# Designing a minibinder against a Sphingomonas DUF3077 protein

The target was a DUF3077 domain-containing protein from Sphingomonas.

Target sequence: MTNTRDRLSDADQAVTAVANCIASVALGFAEAGQIEAANKMMNLFEQLNNQLLPPGHYRNWLQSAVDAHRIGLKTSGLDDRQS

Starting binder: MSREEEEEIMERHLARIISRLFSPRKIEKLREVAEEKDEETREILEELADEIEEAREEGRVSRRSLRRMISLIKRFFRRGPPRYRSYFFFLFQL

Folding the sequences together gives this model.
């Protein structure tokens, strides 16, 4: 049993929850065949992170969320629809 | 930059993210997508839409909403097929 989450700050937990929420919504859109909507959401998320956050730990963390979504979309096969 | 400053910057950034990514139209689209899913997935997505909408209205993610979001996210990724494991990578940080 670990208490790792008990040591995360409120901001760390919120960052992680919001990033995973966005990934969940984007995946939900992709599963419904709405690949362009999922991609647009992740692109805007990436843009906002890079425009509004200084380089640092949180920006890197949020970029990891973007990267994981894009990798997950490729490994799931959901993004290979060209129609 | 101090830890307090980073946290304040992140709180403002998260509020901006909620406002920009989750317009009322986007939330409605999420609910429409949810209607196409099996009952478990639909419930998760509808509850996520509710939490997103509340956060948008308040301009912040409350501690209660944060806990609900974390629970919903974990359920969402666990109900999916094994090929979603790359997404699952985030959940170890919650």
């Amino acid at each position: 049993m670990t208490n790792t989450r008990d040591r995360l700050s409120d901001a760390d937990q919120a960052v992680t929850a919001v990033a995973n929420c966005i990934a969940s919504v984007a995946l939900g859109f992709a599963e419904a065949g709405q690949i362009e909507a999922a991609n647009k959401m992740m692109n805007l998320f990436e843009q906002l992170n890079n425009q509004l956050l200084p380089p640092g730990h949180y920006r890197n963390w949020l970029q990891s969320a973007v990267d994981a979504h894009r990798i997950g979309l490729k490994t799931s096969g959901l993004d290979d629809r060209q129609s | 930059m101090s830890r307090e400053e980073e946290e304040e910057i992140m709180e403002r950034h998260l509020a901006r993210i909620i406002s920009r990514l989750f317009s009322p139209r986007k939330i409605e689209k999420l609910r429409e997508v949810a209607e196409e899913k099996d009952e478990e997935t639909r419930e998760i997505l509808e509850e996520l839409a509710d939490e997103i909408e509340e956060a948008r209205e308040e301009g912040r993610v409350s501690r209660r909403s944060l806990r609900r979001m974390i629970s919903l996210i974990k359920r969402f990724f666990r109900r999916g097929p094994p090929r979603y494991r790359s997404y699952f990578f985030f959940l170890f940080q919650l």

Every structure here, and every gain, loss or lack of effect, was computed rather than measured.

## L21Y

Predicted affinity was far lower with L21Y, and the starting design remained the incumbent. The binder's L21, in helix 1, had nestled among target I22, L44, F45 and L48. The mutant could not be placed reliably, so the cause is uncertain, but a bulky ring with a polar hydroxyl may fit this hydrophobic patch poorly.

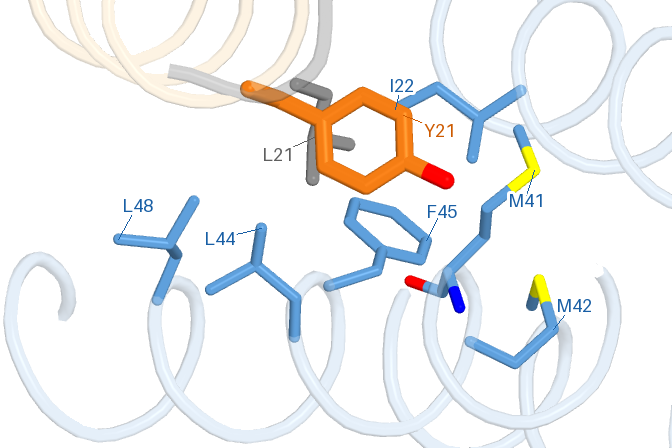
Binder change L21Y near target I22, M41, M42, L44, F45 and L48, with the old side chain gray, the new one orange and target residues blue. In every panel, a dashed line is a polar contact in that particular model; only those that persist from model to model count as bonds in the text.

## L21I and Q93L

Together, L21I and Q93L improved predicted binding, and this mutant became the incumbent. Binder I21 kept the leucine's hydrophobic partners and added target M41. Position 93, in helix 5, had no lasting target contact before or after. Isoleucine's shape is a plausible explanation, though neither change was tested alone.

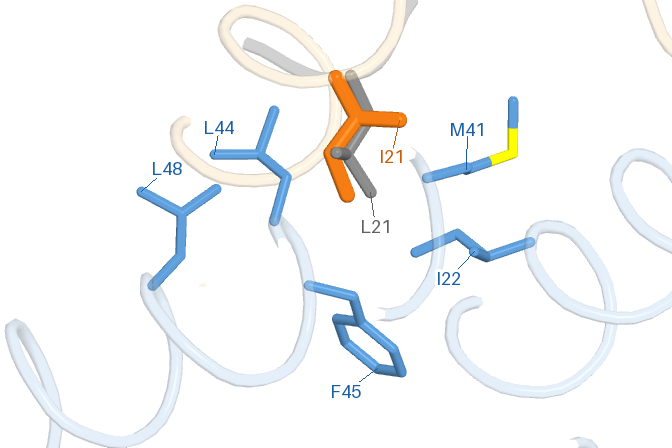
Binder change L21I beside target I22, M41, L44, F45 and L48.

## E7F, K29E and I73A

E7F, K29E and I73A were jointly predicted to be advantageous, and all were carried forward. In helix 1, F7 traded the glutamate's contact with target A11 for D10 and A14, perhaps burying more surface while removing a negative charge near D10. In helix 2, E29 still touched target F29 but lacked the lysine's hydrogen bond to Q34. In helix 4, A73 retained target N20 and gave up A17 and C21. No single change could be credited.

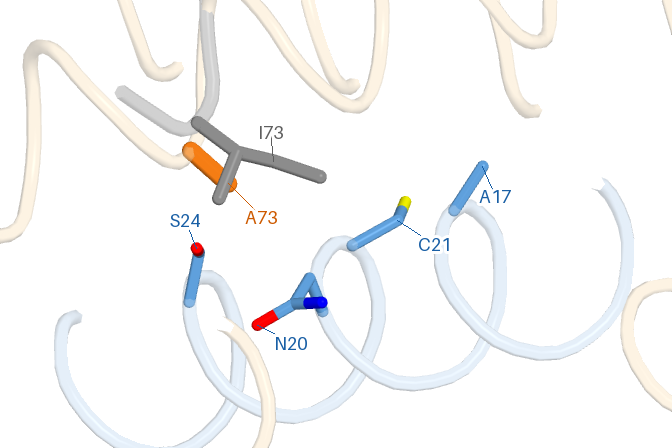
Binder change I73A beside target A17, N20, C21 and S24.

## M10I

M10I left predicted binding essentially unchanged and was not kept. In helix 1, the shorter, branched side chain still met target A11 and Y58 but no longer reached V15, suggesting some latitude in hydrophobic shape here.

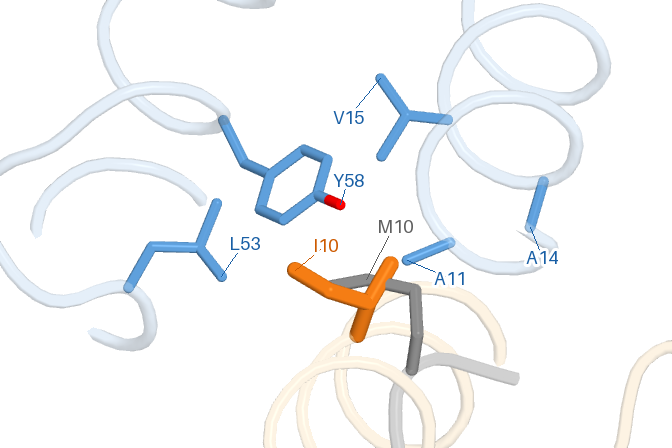
Binder change M10I beside target A11, A14, V15, L53 and Y58.

## R16Q

R16Q was predicted to be tolerated, and the incumbent stayed. Both side chains only grazed target L52 from helix 1, so the arginine's charge probably contributed little.

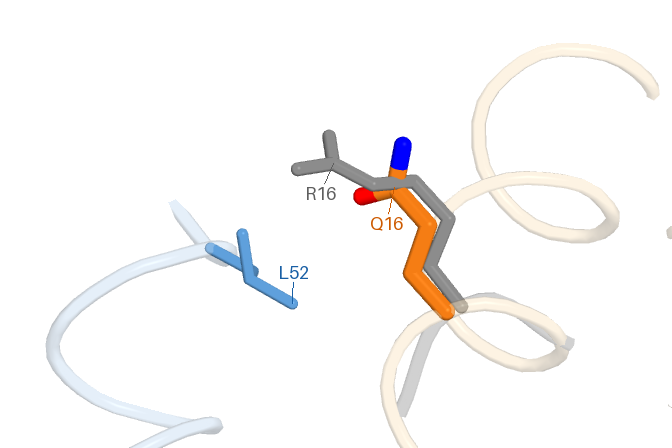
Binder change R16Q beside target L52.

## E6K, F7L and I18L

Predicted affinity hardly moved with E6K, F7L and I18L, all in helix 1, and none was retained. K6 lost the glutamate's contact with target A11 and its hydrogen bond to Y58. L7 kept target D10 but not A14, while L18 added target I22 to V18. These losses and gains may have cancelled, or each may have been minor.

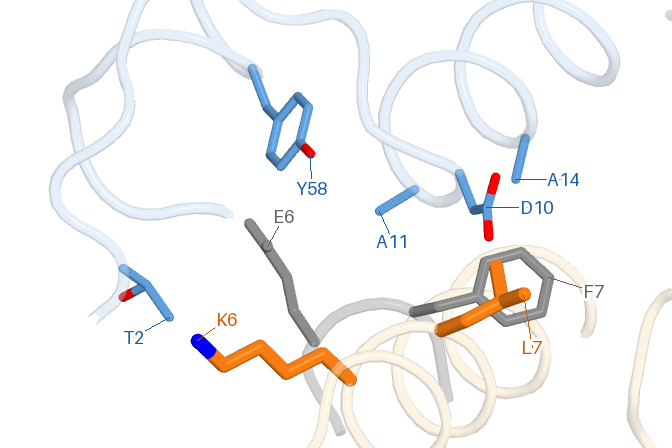
Binder changes F7L and E6K near target T2, D10, A11, A14 and Y58.

## M69Y, A73L and R79K

M69Y, A73L and R79K, all in helix 4, greatly reduced predicted binding and were discarded. Binder M69 had lain against target A17, V18 and C21, whereas tyrosine reached only C21. L73 added target A17 and C21 to N20, and K79 lost the salt bridge to target E31. Larger side chains may have crowded the two helices, but the missing ion pair could also have mattered.

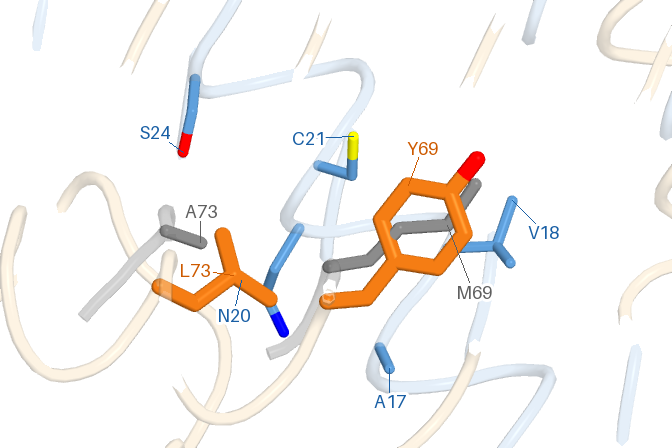
Binder changes M69Y and A73L beside target A17, V18, N20, C21 and S24.

## L45E, I70F and F77V

The combination of L45E, I70F and F77V was predicted to be neutral and did not displace the incumbent. In helix 3, E45 brought a like charge close to target E31. In helix 4, F70 preserved contact with target A17, while V77 lost the phenylalanine's hold on A23, S24 and L27. The contacts do not readily explain why these apparent drawbacks cost so little.

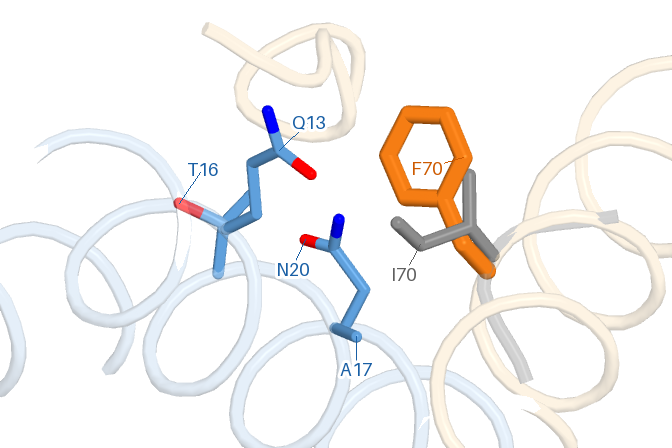
Binder change I70F beside target Q13, T16, A17 and N20.

## R20H

R20H was expected neither to help nor to hurt, and arginine was retained. Either residue leaned from helix 1 onto target L48, which suggests that this contact depended more on side-chain surface than on charge.

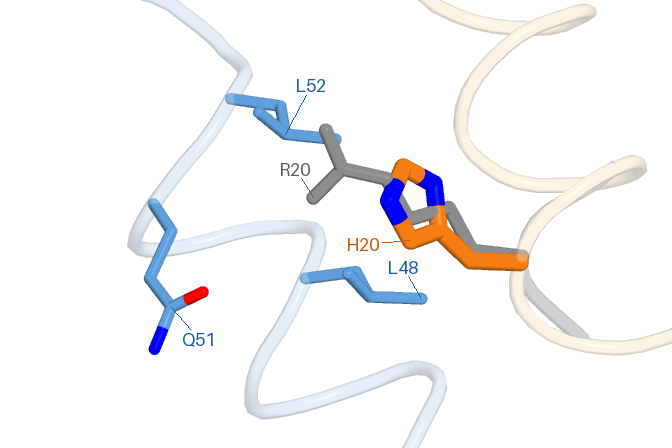
Binder change R20H beside target L48, Q51 and L52.

## I18L, R20H and I70L

With I18L, R20H and I70L, predicted affinity was about the same, and the incumbent stood. Binder L18 again touched target I22 as well as V18, H20 stayed on L48, and L70 stayed on A17. These changes largely preserved the existing packing.

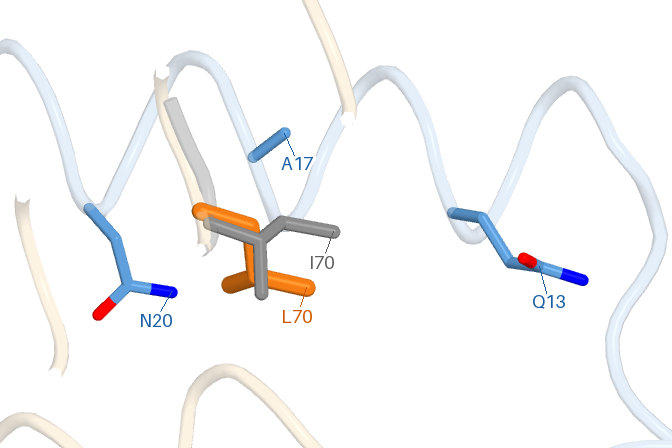
Binder change I70L beside target Q13, A17 and N20.

## F22K, R63Q and I70V

F22K, R63Q and I70V were predicted to be severely damaging as a set and were dropped. No dependable bound arrangement emerged, leaving only the old contacts as evidence. Binder F22, in the loop after helix 1, had covered target V25 and M41. In helix 4, R63 had formed a salt bridge with target D10, and I70 had touched A17. Placing lysine against a hydrophobic surface is a likely culprit, but the other changes cannot be cleared.

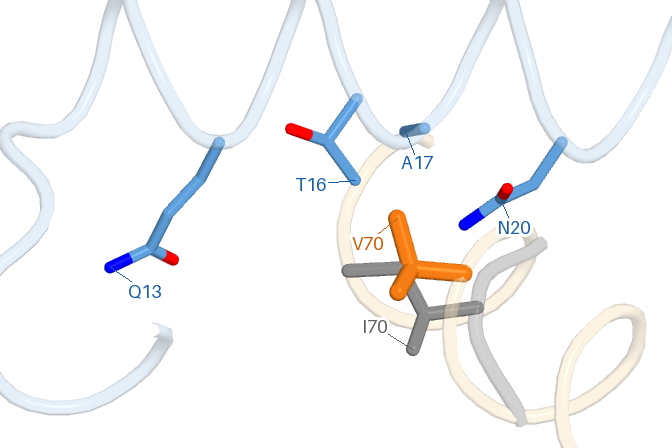
Binder change I70V near target Q13, T16, A17 and N20.

## I21D

On its own, I21D made predicted affinity much lower, so isoleucine stayed. Aspartate still met target M41 and L44 but lost I22, F45 and L48. Burying a carboxylate among nonpolar residues is costly, and together with the tyrosine result this suggests that the patch prefers a medium-sized aliphatic side chain.

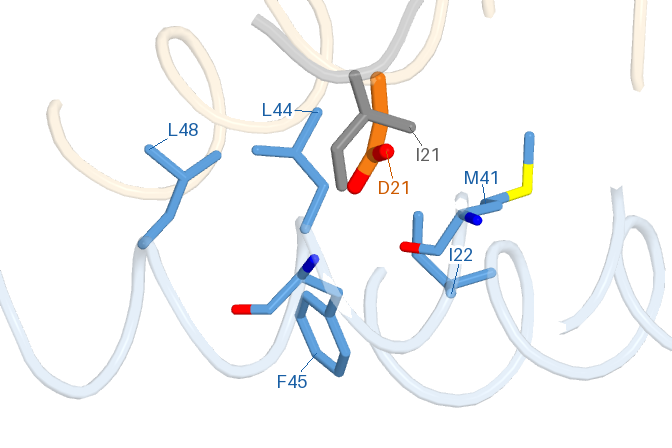
Binder change I21D beside target I22, M41, L44, F45 and L48.

## F7L and I70M

F7L with I70M had no appreciable effect on predicted binding, and neither was adopted. Binder L7 again lost target A14, while the longer M70 reached T16 as well as A17. Position 70 appeared to accept varied hydrophobic shapes, although it was never changed alone.

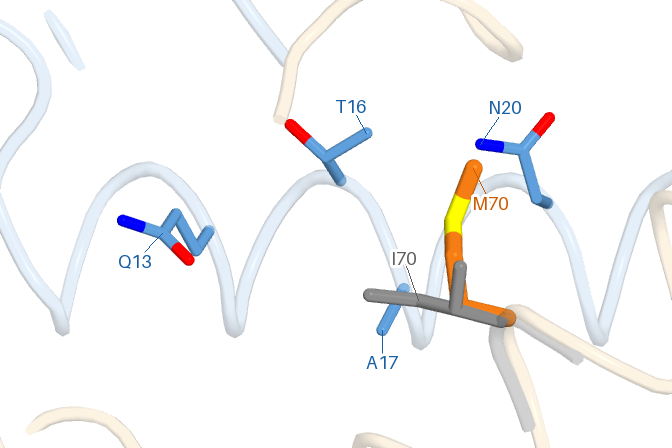
Binder change I70M beside target Q13, T16, A17 and N20.

## L66V

L66V was expected to help, and this mutant became the incumbent. In helix 4, valine kept the leucine's contacts with target A14 and A17 and added Q13, while binder V61, in the preceding loop, gained contact with target V18. A shorter side chain may have let the binder settle closer to this alanine-rich surface.

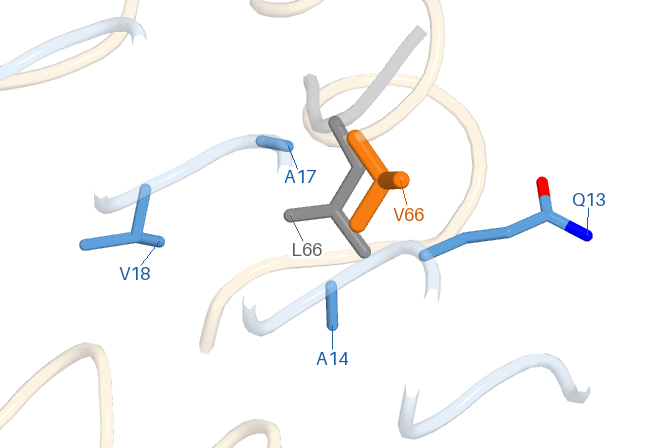
Binder change L66V beside target Q13, A14, A17 and V18.

## H13S and E29D

H13S and E29D were predicted to be tolerated but brought no gain and were not kept. Binder H13, in helix 1, had hydrogen-bonded to the backbone of target L52 and rested against L53; serine merely brushed them. D29 still met target F29. The lost hydrogen bond was apparently dispensable.

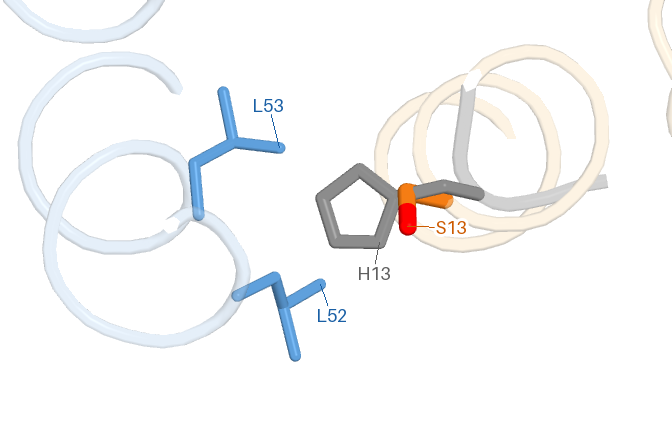
Binder change H13S beside target L52 and L53.

## Y84F

Predicted binding was effectively unchanged by Y84F, and tyrosine remained. From helix 5, Y84 had touched target L27 and S76 and hydrogen-bonded to E31. Phenylalanine, lacking the hydroxyl, made no persistent target contact, so this position probably contributed little.

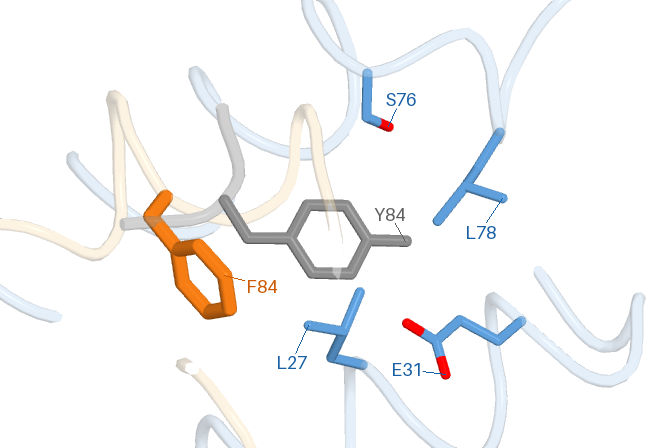
Binder change Y84F near target L27, E31, S76 and L78.

## What the predictions favor

The best design carried E7F, L21I, K29E, L66V, I73A and Q93L. Its interface was modelled with confidence, and its predicted binding was far better than that of the starting design.

Final binder: MSREEEFEIMERHLARIISRIFSPRKIEELREVAEEKDEETREILEELADEIEEAREEGRVSRRSVRRMISLAKRFFRRGPPRYRSYFFFLFLL

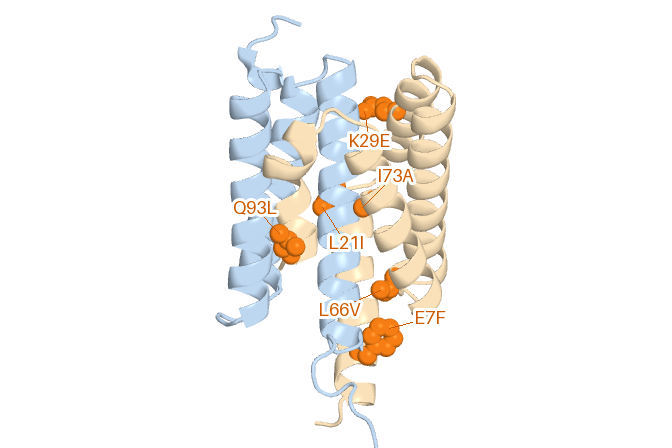
The whole final complex, with the target pale blue, the binder pale orange and side chains that differ from the start as orange spheres.

The predictions favor a largely hydrophobic interface with carefully sized side chains. The clearest requirement was a medium aliphatic residue at binder position 21, facing target M41, L44, F45 and L48. Along the target helix bearing A14, A17 and C21, compact valine was favored over leucine at binder position 66. Evidence from combined changes also supports keeping binder F22 against target V25 and M41, flexible M69 beside small A73, and R63 and R79 opposite target D10 and E31.

Binder positions 10, 13, 16, 20 and 84 allowed more freedom, and extra contacts alone did not ensure higher predicted affinity. The predictions argue against aspartate or tyrosine at binder position 21 and, less certainly, against charge at 22 or added bulk at 69 and 73.